Antibody side chains on a Listeria transcriptional regulator

The surface that our binder covers is a patch of helix and adjoining loop on a transcriptional regulator from Listeria, possibly a single domain of that protein. It mixes positively charged, polar and nonpolar side chains. The binder is an antibody Fv with a heavy chain (HC) and a light chain (LC), whose binding loops are called CDRs.

Target sequence: MEFLSNKDICLILRKKQTTAYKIIKSLNEEMVDKGYRIVPGYVNKMYFAKRYNLTIESIDNVLKEVTLNDLQPI

Starting design: VH: QVQLQESGPGLVKPSQTLSLTCSFSGFSLSTKGMDVGWIRQPSGKGLEWLAHIDWKDEKDYNPSLKSRLTISKDTSKNQVSLKITSVTAADTAVYFCARGDDKNDAIDDWGQGTLVTVSS VL: DIQMTQSTSSLSASVGDRVTITCRASQDIGIFLSWYQQKPGKAVKLLIYYASRLQSGVPSRFSGSGSGTDYTLTISSLQQEDFATYFCLQSFLLPLTFGQGTKLEIK

In silico complex, binder last:
């Protein structure tokens, strides 16, 4: 359903892009092992939340705050 | 075939430490994706998940009891242990050990349970 | 914590009946729901995982459906051996939490 990009993972976990890429790859390998299709370079939001024991609300709040800051004028 | 069996003291006095052991066969806790956990059921009440330990020795505890719980494993003996400190009558329950697998994110195999009564 | 609610604590039915047991989550748990059967003196048995997938060795008269917050377990034609208590479990977020159970009794 909803997916998280490399940038999203960096923001949520406060990690470098290279670390976020490794995390996405590892989680997608787990999903493939469960018999799910994946989108390379992205991770399923629900699965990421489960694996990191984060609420969907907390993830959305982090991403929403960044978006609102980007849209606000000086 | 996968089998799990709980062993425990039967009767424990208040304020003491409850020690439980799960002995299992038919799988290894060194196998990727495996975990063993503990669930309890007070008489006439629902199931409560307590803790689990996985193949990487990563541990998770129910936050409501976290300060009183310690889970550990001995992979060579196919055993998992749980300790609950400072027990009260509220800890009287049937205690189950059970195997989980990250391939189905469920609790595949359960022991039959062992009754622990906390009484003076 | 995610609360799991089984609104019916007890249900009476006859052999051959179609039976539906429901479970509701306090938030979206996606596919991370499983169903269990508990009988006195026996080990708890996994029936359904990932909301709708039948566990190996479980009769095909058992099925699961639902997503989001509302889930059902269906027994299409009740057999004598199916009289038991049925629990749901969410495995989306820790702590793992169970529904309180629905006892299925012979009418």
């Amino acid at each position: 359903m909803e997916f998280l990009s490399n940038k999203d993972i960096c923001l949520i976990l406060r990690k470098k892009q290279t670390t976020a890429y490794k995390i996405i790859k590892s989680l997608n390998e787990e999903m493939v092992d469960k018999g799910y299709r994946i989108v390379p370079g992205y991770v399923n939001k629900m699965y990421f939340a489960k694996r990191y024991n984060l609420t969907i609300e907390s993830i959305d709040n982090v991403l929403k705050e960044v978006t609102l800051n980007d849209l606000q004028p000086i | 075939q996968v089998q799990l069996q709980e062993s425990g003291p039967g009767l424990v006095k208040p304020s003491q430490t409850l020690s439980l052991t799960c002995s299992f066969s038919g799988f290894s806790l060194s196998t990727k994706g495996m975990d063993v956990g503990w669930i309890r059921q007070p008489s006439g009440k629902g199931l409560e998940w307590l803790a689990h330990i996985d193949w990487k020795d990563e541990k998770d505890y129910n936050p409501s009891l976290k300060s009183r719980l310690t889970i550990s494993k001995d992979t060579s003996k196919n055993q998992v242990s749980l300790k609950i400190t400072s027990v009260t009558a509220a800890d009287t329950a049937v205690y189950f050990c059970a195997r989980g697998d990250d391939k189905n994110d469920a609790i595949d195999d359960w022991g039959q349970g062992t009754l622990v009564t906390v009484s003076s | 914590d995610i609360q799991m609610t089984q609104s019916t604590s007890s249900l009476s039915a006859s052999v051959g009946d179609r039976v539906t047991i429901t479970c509701r989550a306090s938030q979206d748990i996606g596919i991370f729901l499983s169903w269990y059967q508990q009988k006195p003196g026996k080990a708890v048995k996994l029936l359904i995982y990932y909301a709708s997938r039948l566990q190996s060795g479980v009769p095909s008269r058992f099925s699961g459906s639902g997503s989001g917050t509302d889930y059902t377990l269906t027994i299409s034609s009740l057999q004598q051996e199916d009289f038991a208590t049925y629990f749901c479990l969410q495995s989306f977020l820790l702590p793992l939490t169970f529904g309180q159970g629905t006892k299925l009794e012979i009418k």

Numbering runs sequentially along each chain, without an antibody numbering scheme. Each variant is built from the current lead, the best design so far, and compared with it. Every structure and outcome here comes from computer prediction, and none from a laboratory measurement.

Variant 1. The swap is L to F at LC position 93, in CDR-L3. Of the current lead and this variant, the lead is predicted to be the better binder by far. The leucine rests against the target loop formed by N53, L54 and T55, whereas phenylalanine leaves the model unsure where the antibody sits. Both side chains are hydrophobic, so the likely problem is shape: a broad, flat ring may not fit where a branched chain does.

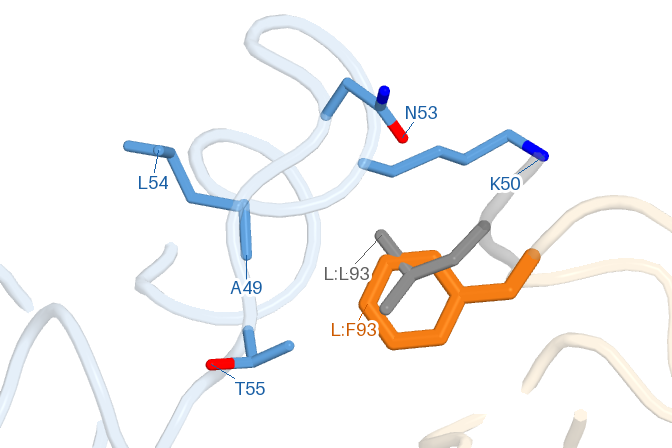
L to F at LC position 93 near target N53, L54 and T55, with the old side chain gray, the new one orange and target residues blue. Throughout, dashed lines are the polar contacts of just the one model drawn; the text counts only contacts that most of the models share.

Variant 2. Placing D to W at HC position 105, in CDR-H3, appears strongly unfavorable to predicted binding. The aspartate forms salt bridges with target K34 and K50 and also lies against K50. With tryptophan, no reliable complex emerges. We can infer that these lysines favor a compact negative partner over a bulky neutral one.

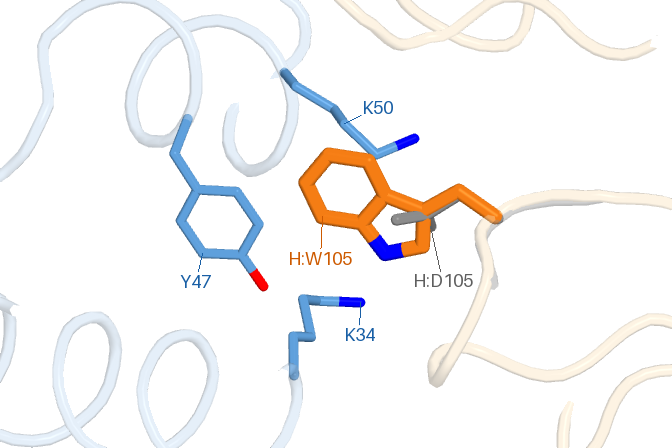
D to W at HC position 105, overlaid on the lead's pose, with target K34, Y47 and K50.

Variant 3. Carrying Y to L at LC position 50, in CDR-L2, the antibody is expected to bind about as well as the current lead, which stays in place. Tyrosine donates or accepts a hydrogen bond with target K34; leucine has no hydroxyl and only grazes target Y36. Meanwhile HC K103 gains a backbone hydrogen bond to K34, which may offset the loss.

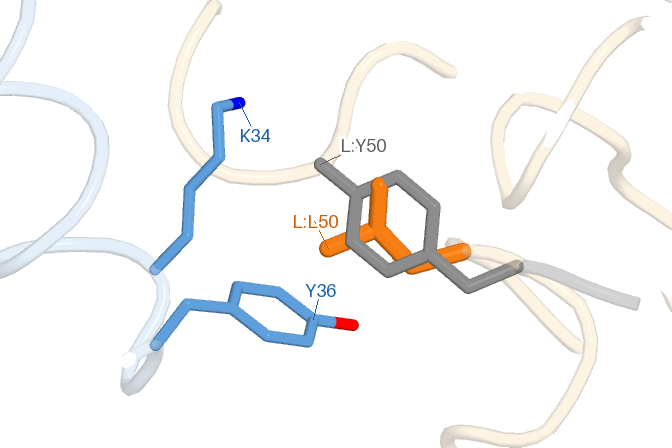
Y to L at LC position 50, with target K34 and Y36.

Variant 4. Here we evaluate D to N at HC position 102, K to L at HC 103, R to F at LC 53 and F to L at LC 92. The result is a much looser binder in the model. In the lead, HC D102 makes a backbone hydrogen bond to target K34, which HC K103 brushes. LC R53 hydrogen-bonds to and leans on target Y36, while LC F92 nestles among target M46, A49, K50 and I56. The variant has no dependable placement, and we cannot single out a responsible swap.

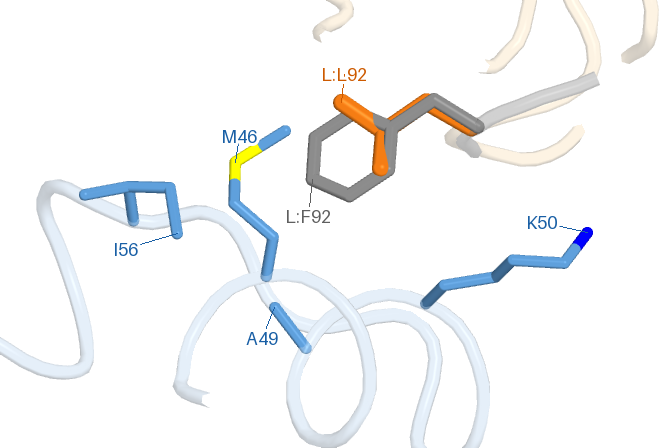
F to L at LC position 92, overlaid on the lead's pose, with target M46, A49, K50 and I56.

Variant 5. With L to M at LC position 93, the antibody is predicted to grip the target far worse. Leucine's packing on target N53, L54 and T55 gives way to an uncertain binding arrangement. Methionine is similar in volume but unbranched and more flexible, again suggesting that shape matters here.

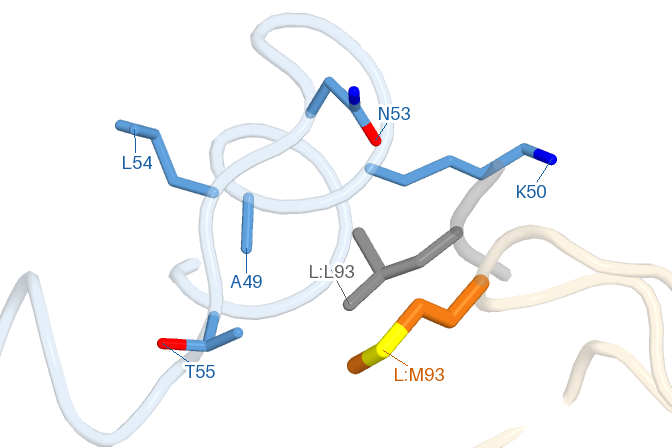
L to M at LC position 93, beside target N53, L54 and T55.

Variant 6. Between the current lead and a variant with L to E at LC position 94, in CDR-L3, the prediction prefers the lead. The leucine's backbone hydrogen-bonds to target N53. Glutamate could in principle keep that bond, yet its complex cannot be placed with assurance. Perhaps a charge is unwelcome at this spot, but the contacts do not settle it.

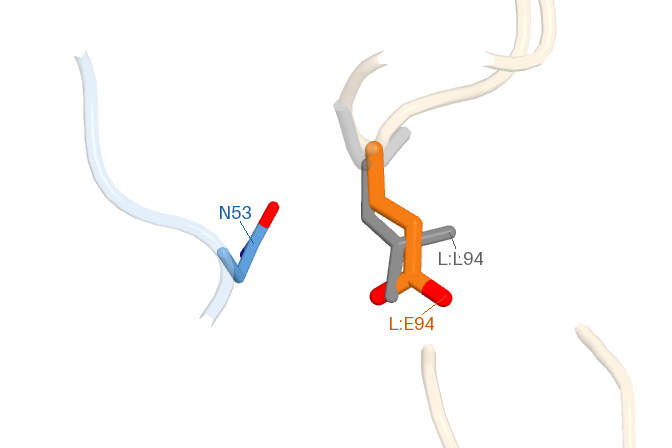
L to E at LC position 94, with target N53.

Variant 7. Together, D to I at HC position 102, K to A at HC 103, I to R at LC 29 and L to Y at LC 93 seem highly unfavorable to modelled binding. The original HC residues meet target K34, LC I29 just reaches target M46, and LC L93 covers the target loop at N53 to T55. No trustworthy arrangement replaces them. The ring at 93 recalls variant 1, although any of these swaps could contribute.

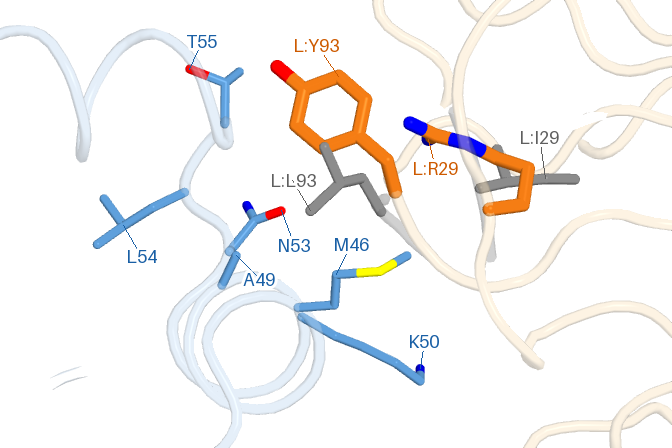
L to Y at LC position 93 and I to R at LC 29, with target M46, N53, L54 and T55.

Variant 8. Carrying D to S at HC position 102, in CDR-H3, the antibody is predicted to be a stronger binder, and it becomes the current lead. The backbone hydrogen bond to target K34 is present before and after, so the contacts do not explain the gain. The aspartate forms no salt bridge with the target, and a smaller, uncharged side chain may simply be easier to accommodate.

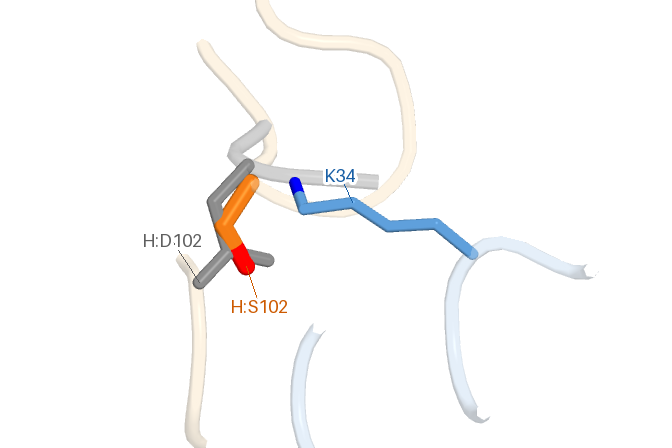
D to S at HC position 102, with target K34.

Variant 9. Next comes F to I at LC position 92, in CDR-L3, and the computed result is a far looser binder. The phenylalanine ring spans target M46, A49, K50 and I56, a helical surface rich in nonpolar carbon. With isoleucine, the model finds no convincing fit. This shorter side chain, branched close to the backbone, probably cannot cover the same area.

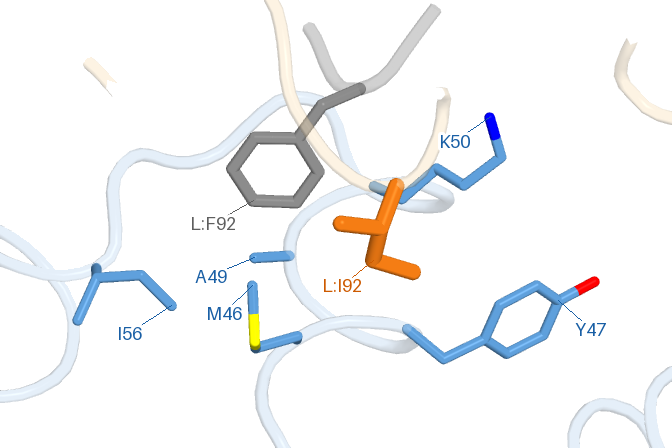
F to I at LC position 92, among target M46, A49, K50 and I56.

Variant 10. With F to W at LC position 32, in CDR-L1, the antibody is expected to grip the target better, and this is the new lead. Phenylalanine lies against target K50 alone, while tryptophan also reaches M46 and Y47. Elsewhere, HC D105 loses its salt bridge to K50, and LC R53 loses its hydrogen bond and packing with target Y36. The larger ring's wider coverage of the helix apparently outweighs those losses.

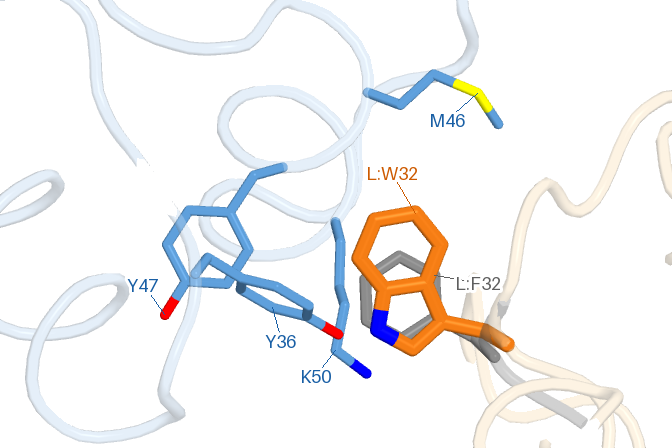
F to W at LC position 32, with target M46, Y47 and K50.

Variant 11. Set G to H at LC position 30, in CDR-L1, against the current lead, and the lead is much the better predicted binder. Glycine only skims target M46, and histidine does pack against it. However, packing disappears between LC D28 and M46, LC I31 and target Y36, and HC D105 and target K50. A new contact can cost more than it brings, here perhaps by disturbing the loop.

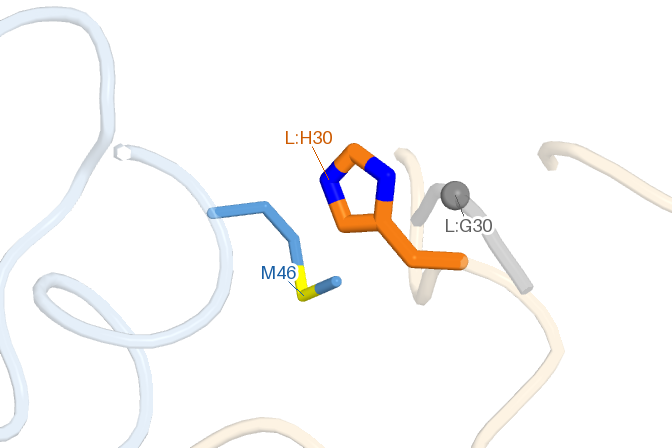
G to H at LC position 30, with target M46.

Variant 12. Introducing G to A at LC position 30 appears very unfavorable to predicted binding. Alanine, like glycine, hardly meets target M46. HC D105 trades its packing on target K50 for a salt bridge, and LC R53 regains its hydrogen bond to target Y36. These changes do not account for so large a drop. Since histidine and alanine both fare poorly, the loop may need a backbone conformation that glycine adopts most easily.

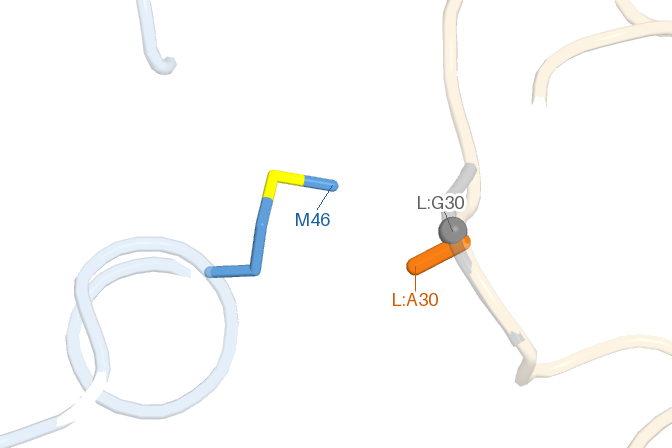
G to A at LC position 30, with target M46.

Variant 13. Carrying K to R at HC position 32, I to D at LC 31, W to F at LC 32 and L to H at LC 93, the antibody is modelled as a far weaker binder. In the lead, HC K32 grazes target D33, LC I31 rests on target Y36, LC W32 covers the helix, and LC L93 meets the target loop. The variant's position is unresolved. Reversing the tryptophan swap and replacing L93 are both plausible causes, but neither is isolated.

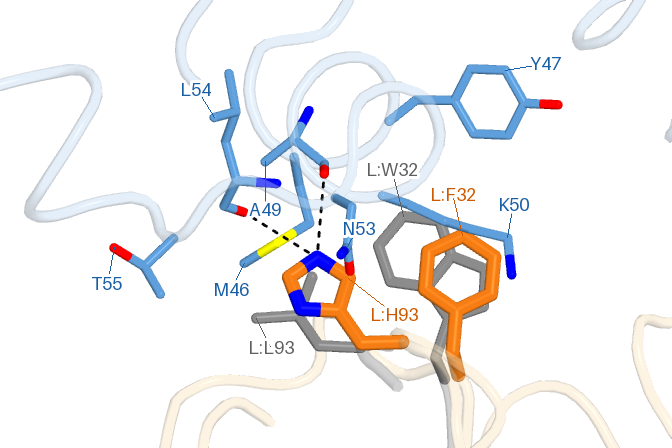
L to H at LC position 93 and W to F at LC 32, with target M46, Y47, K50, N53, L54 and T55.

Variant 14. Now we evaluate S to R at HC position 102, D to Y at HC 105, D to E at LC 28 and W to G at LC 32. The prediction is a much looser binder. The swaps remove the acid paired with target K34, put a positive charge near that lysine, lengthen a side chain resting on target M46, and strip the ring from M46, Y47 and K50. No reliable complex remains, and the blame cannot be apportioned.

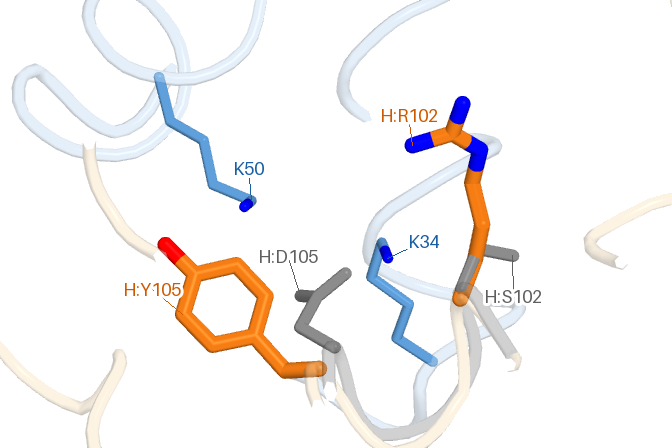
D to Y at HC position 105 and S to R at HC 102, overlaid on the lead's pose, with target K34 and K50.

Variant 15. With D to Y at HC position 60, D to N at HC 101, I to D at LC 31 and Y to R at LC 50, the predicted grip is better, and all these swaps pass into the current lead. Neither HC position touches the target consistently, before or after. The old LC residues at this stage only pack on target Y36; D31 and R50 keep that packing and each hydrogen-bonds to it. R50 also bonds to the backbone of target K34. HC D105 exchanges packing on target K50 for a salt bridge, and LC L93 loses touch with target T55. The polar network around Y36 is a plausible source of the gain, but no single swap earns the credit, and D31 was also part of the weaker variant 13.

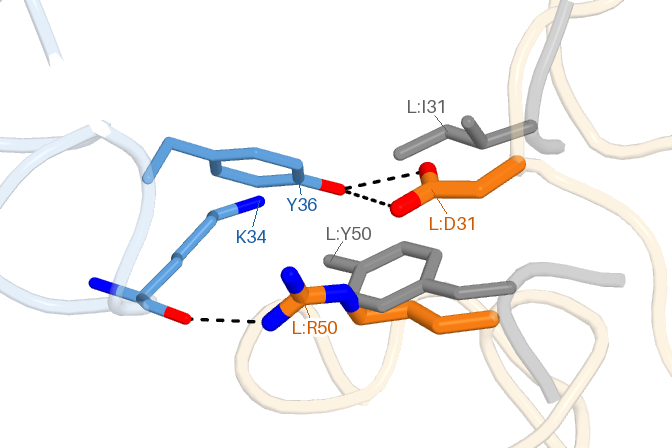
Y to R at LC position 50 and I to D at LC 31, with target K34 and Y36.

Variant 16. This variant combines D to E at HC position 105, G to S at LC 30, R to Y at LC 50 and F to D at LC 92. Of it and the current lead, the lead is computed to bind far better. The swaps lengthen the acid bridging target K34 and K50, replace the glycine beside target M46, remove the arginine bonded to K34 and Y36, and put a charge against M46, A49 and I56. The model cannot settle on a complex. Earlier single swaps make positions 30 and 92 suspects, without proving either responsible.

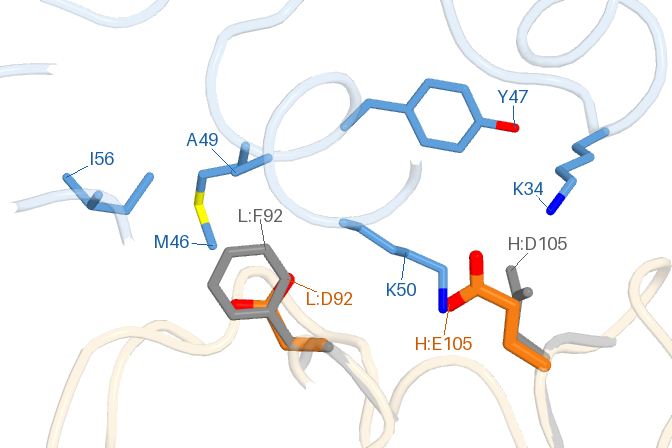
F to D at LC position 92 and D to E at HC 105, overlaid on the lead's pose, with target K34, M46, A49, K50 and I56.

Variant 17. Placing L to M at LC position 93, now in the updated lead, seems unfavorable to predicted binding. This time the complex is defined: methionine keeps leucine's packing on target N53 and L54 and adds A49. The contacts alone do not explain the decline. As in variant 5, leucine's branched, less flexible shape may suit the site better.

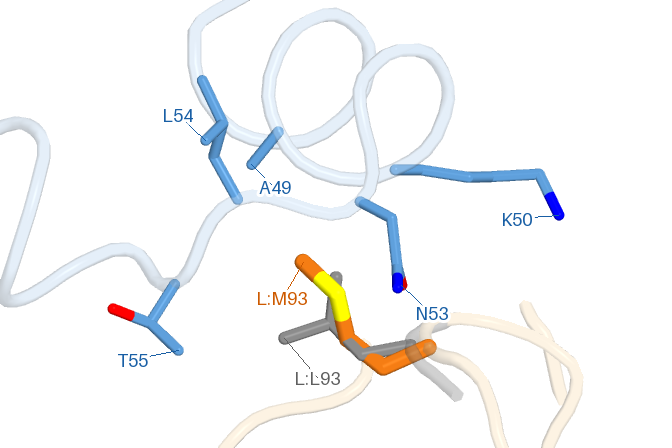
L to M at LC position 93, with target A49, N53 and L54.

The best design overall is variant 15, which is predicted to bind far better than the starting design and has a confidently modelled interface. It carries Y60, N101 and S102 in the HC, and D31, W32 and R50 in the LC.

Final design: VH: QVQLQESGPGLVKPSQTLSLTCSFSGFSLSTKGMDVGWIRQPSGKGLEWLAHIDWKDEKYYNPSLKSRLTISKDTSKNQVSLKITSVTAADTAVYFCARGNSKNDAIDDWGQGTLVTVSS VL: DIQMTQSTSSLSASVGDRVTITCRASQDIGDWLSWYQQKPGKAVKLLIYRASRLQSGVPSRFSGSGSGTDYTLTISSLQQEDFATYFCLQSFLLPLTFGQGTKLEIK

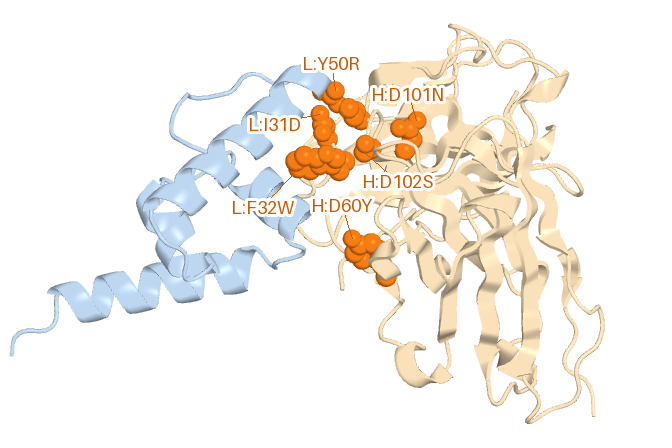
The whole final complex, with the target pale blue, the binder pale orange and side chains that differ from the start as orange spheres.

What does this target want? The predictions favor aromatic cover on its helical surface: tryptophan at LC 32 over M46, Y47 and K50, and phenylalanine at LC 92 among M46, A49, K50 and I56. They favor leucine at LC 93 against the loop at N53 and L54, with leucine at LC 94 alongside. For target K34 and K50, they favor aspartate at HC 105, with a small serine at HC 102 whose backbone bonds to K34. Around target Y36, the preferred design has side chains that both pack and hydrogen-bond, aspartate at LC 31 and arginine at LC 50, though their benefit appears only within a group of swaps.

The predictions argue against replacing glycine at LC 30, trading the ring at LC 92 for a smaller side chain, putting a ring or methionine at LC 93, adding an acid at LC 94, or exchanging the acid at HC 105 for a bulky aromatic.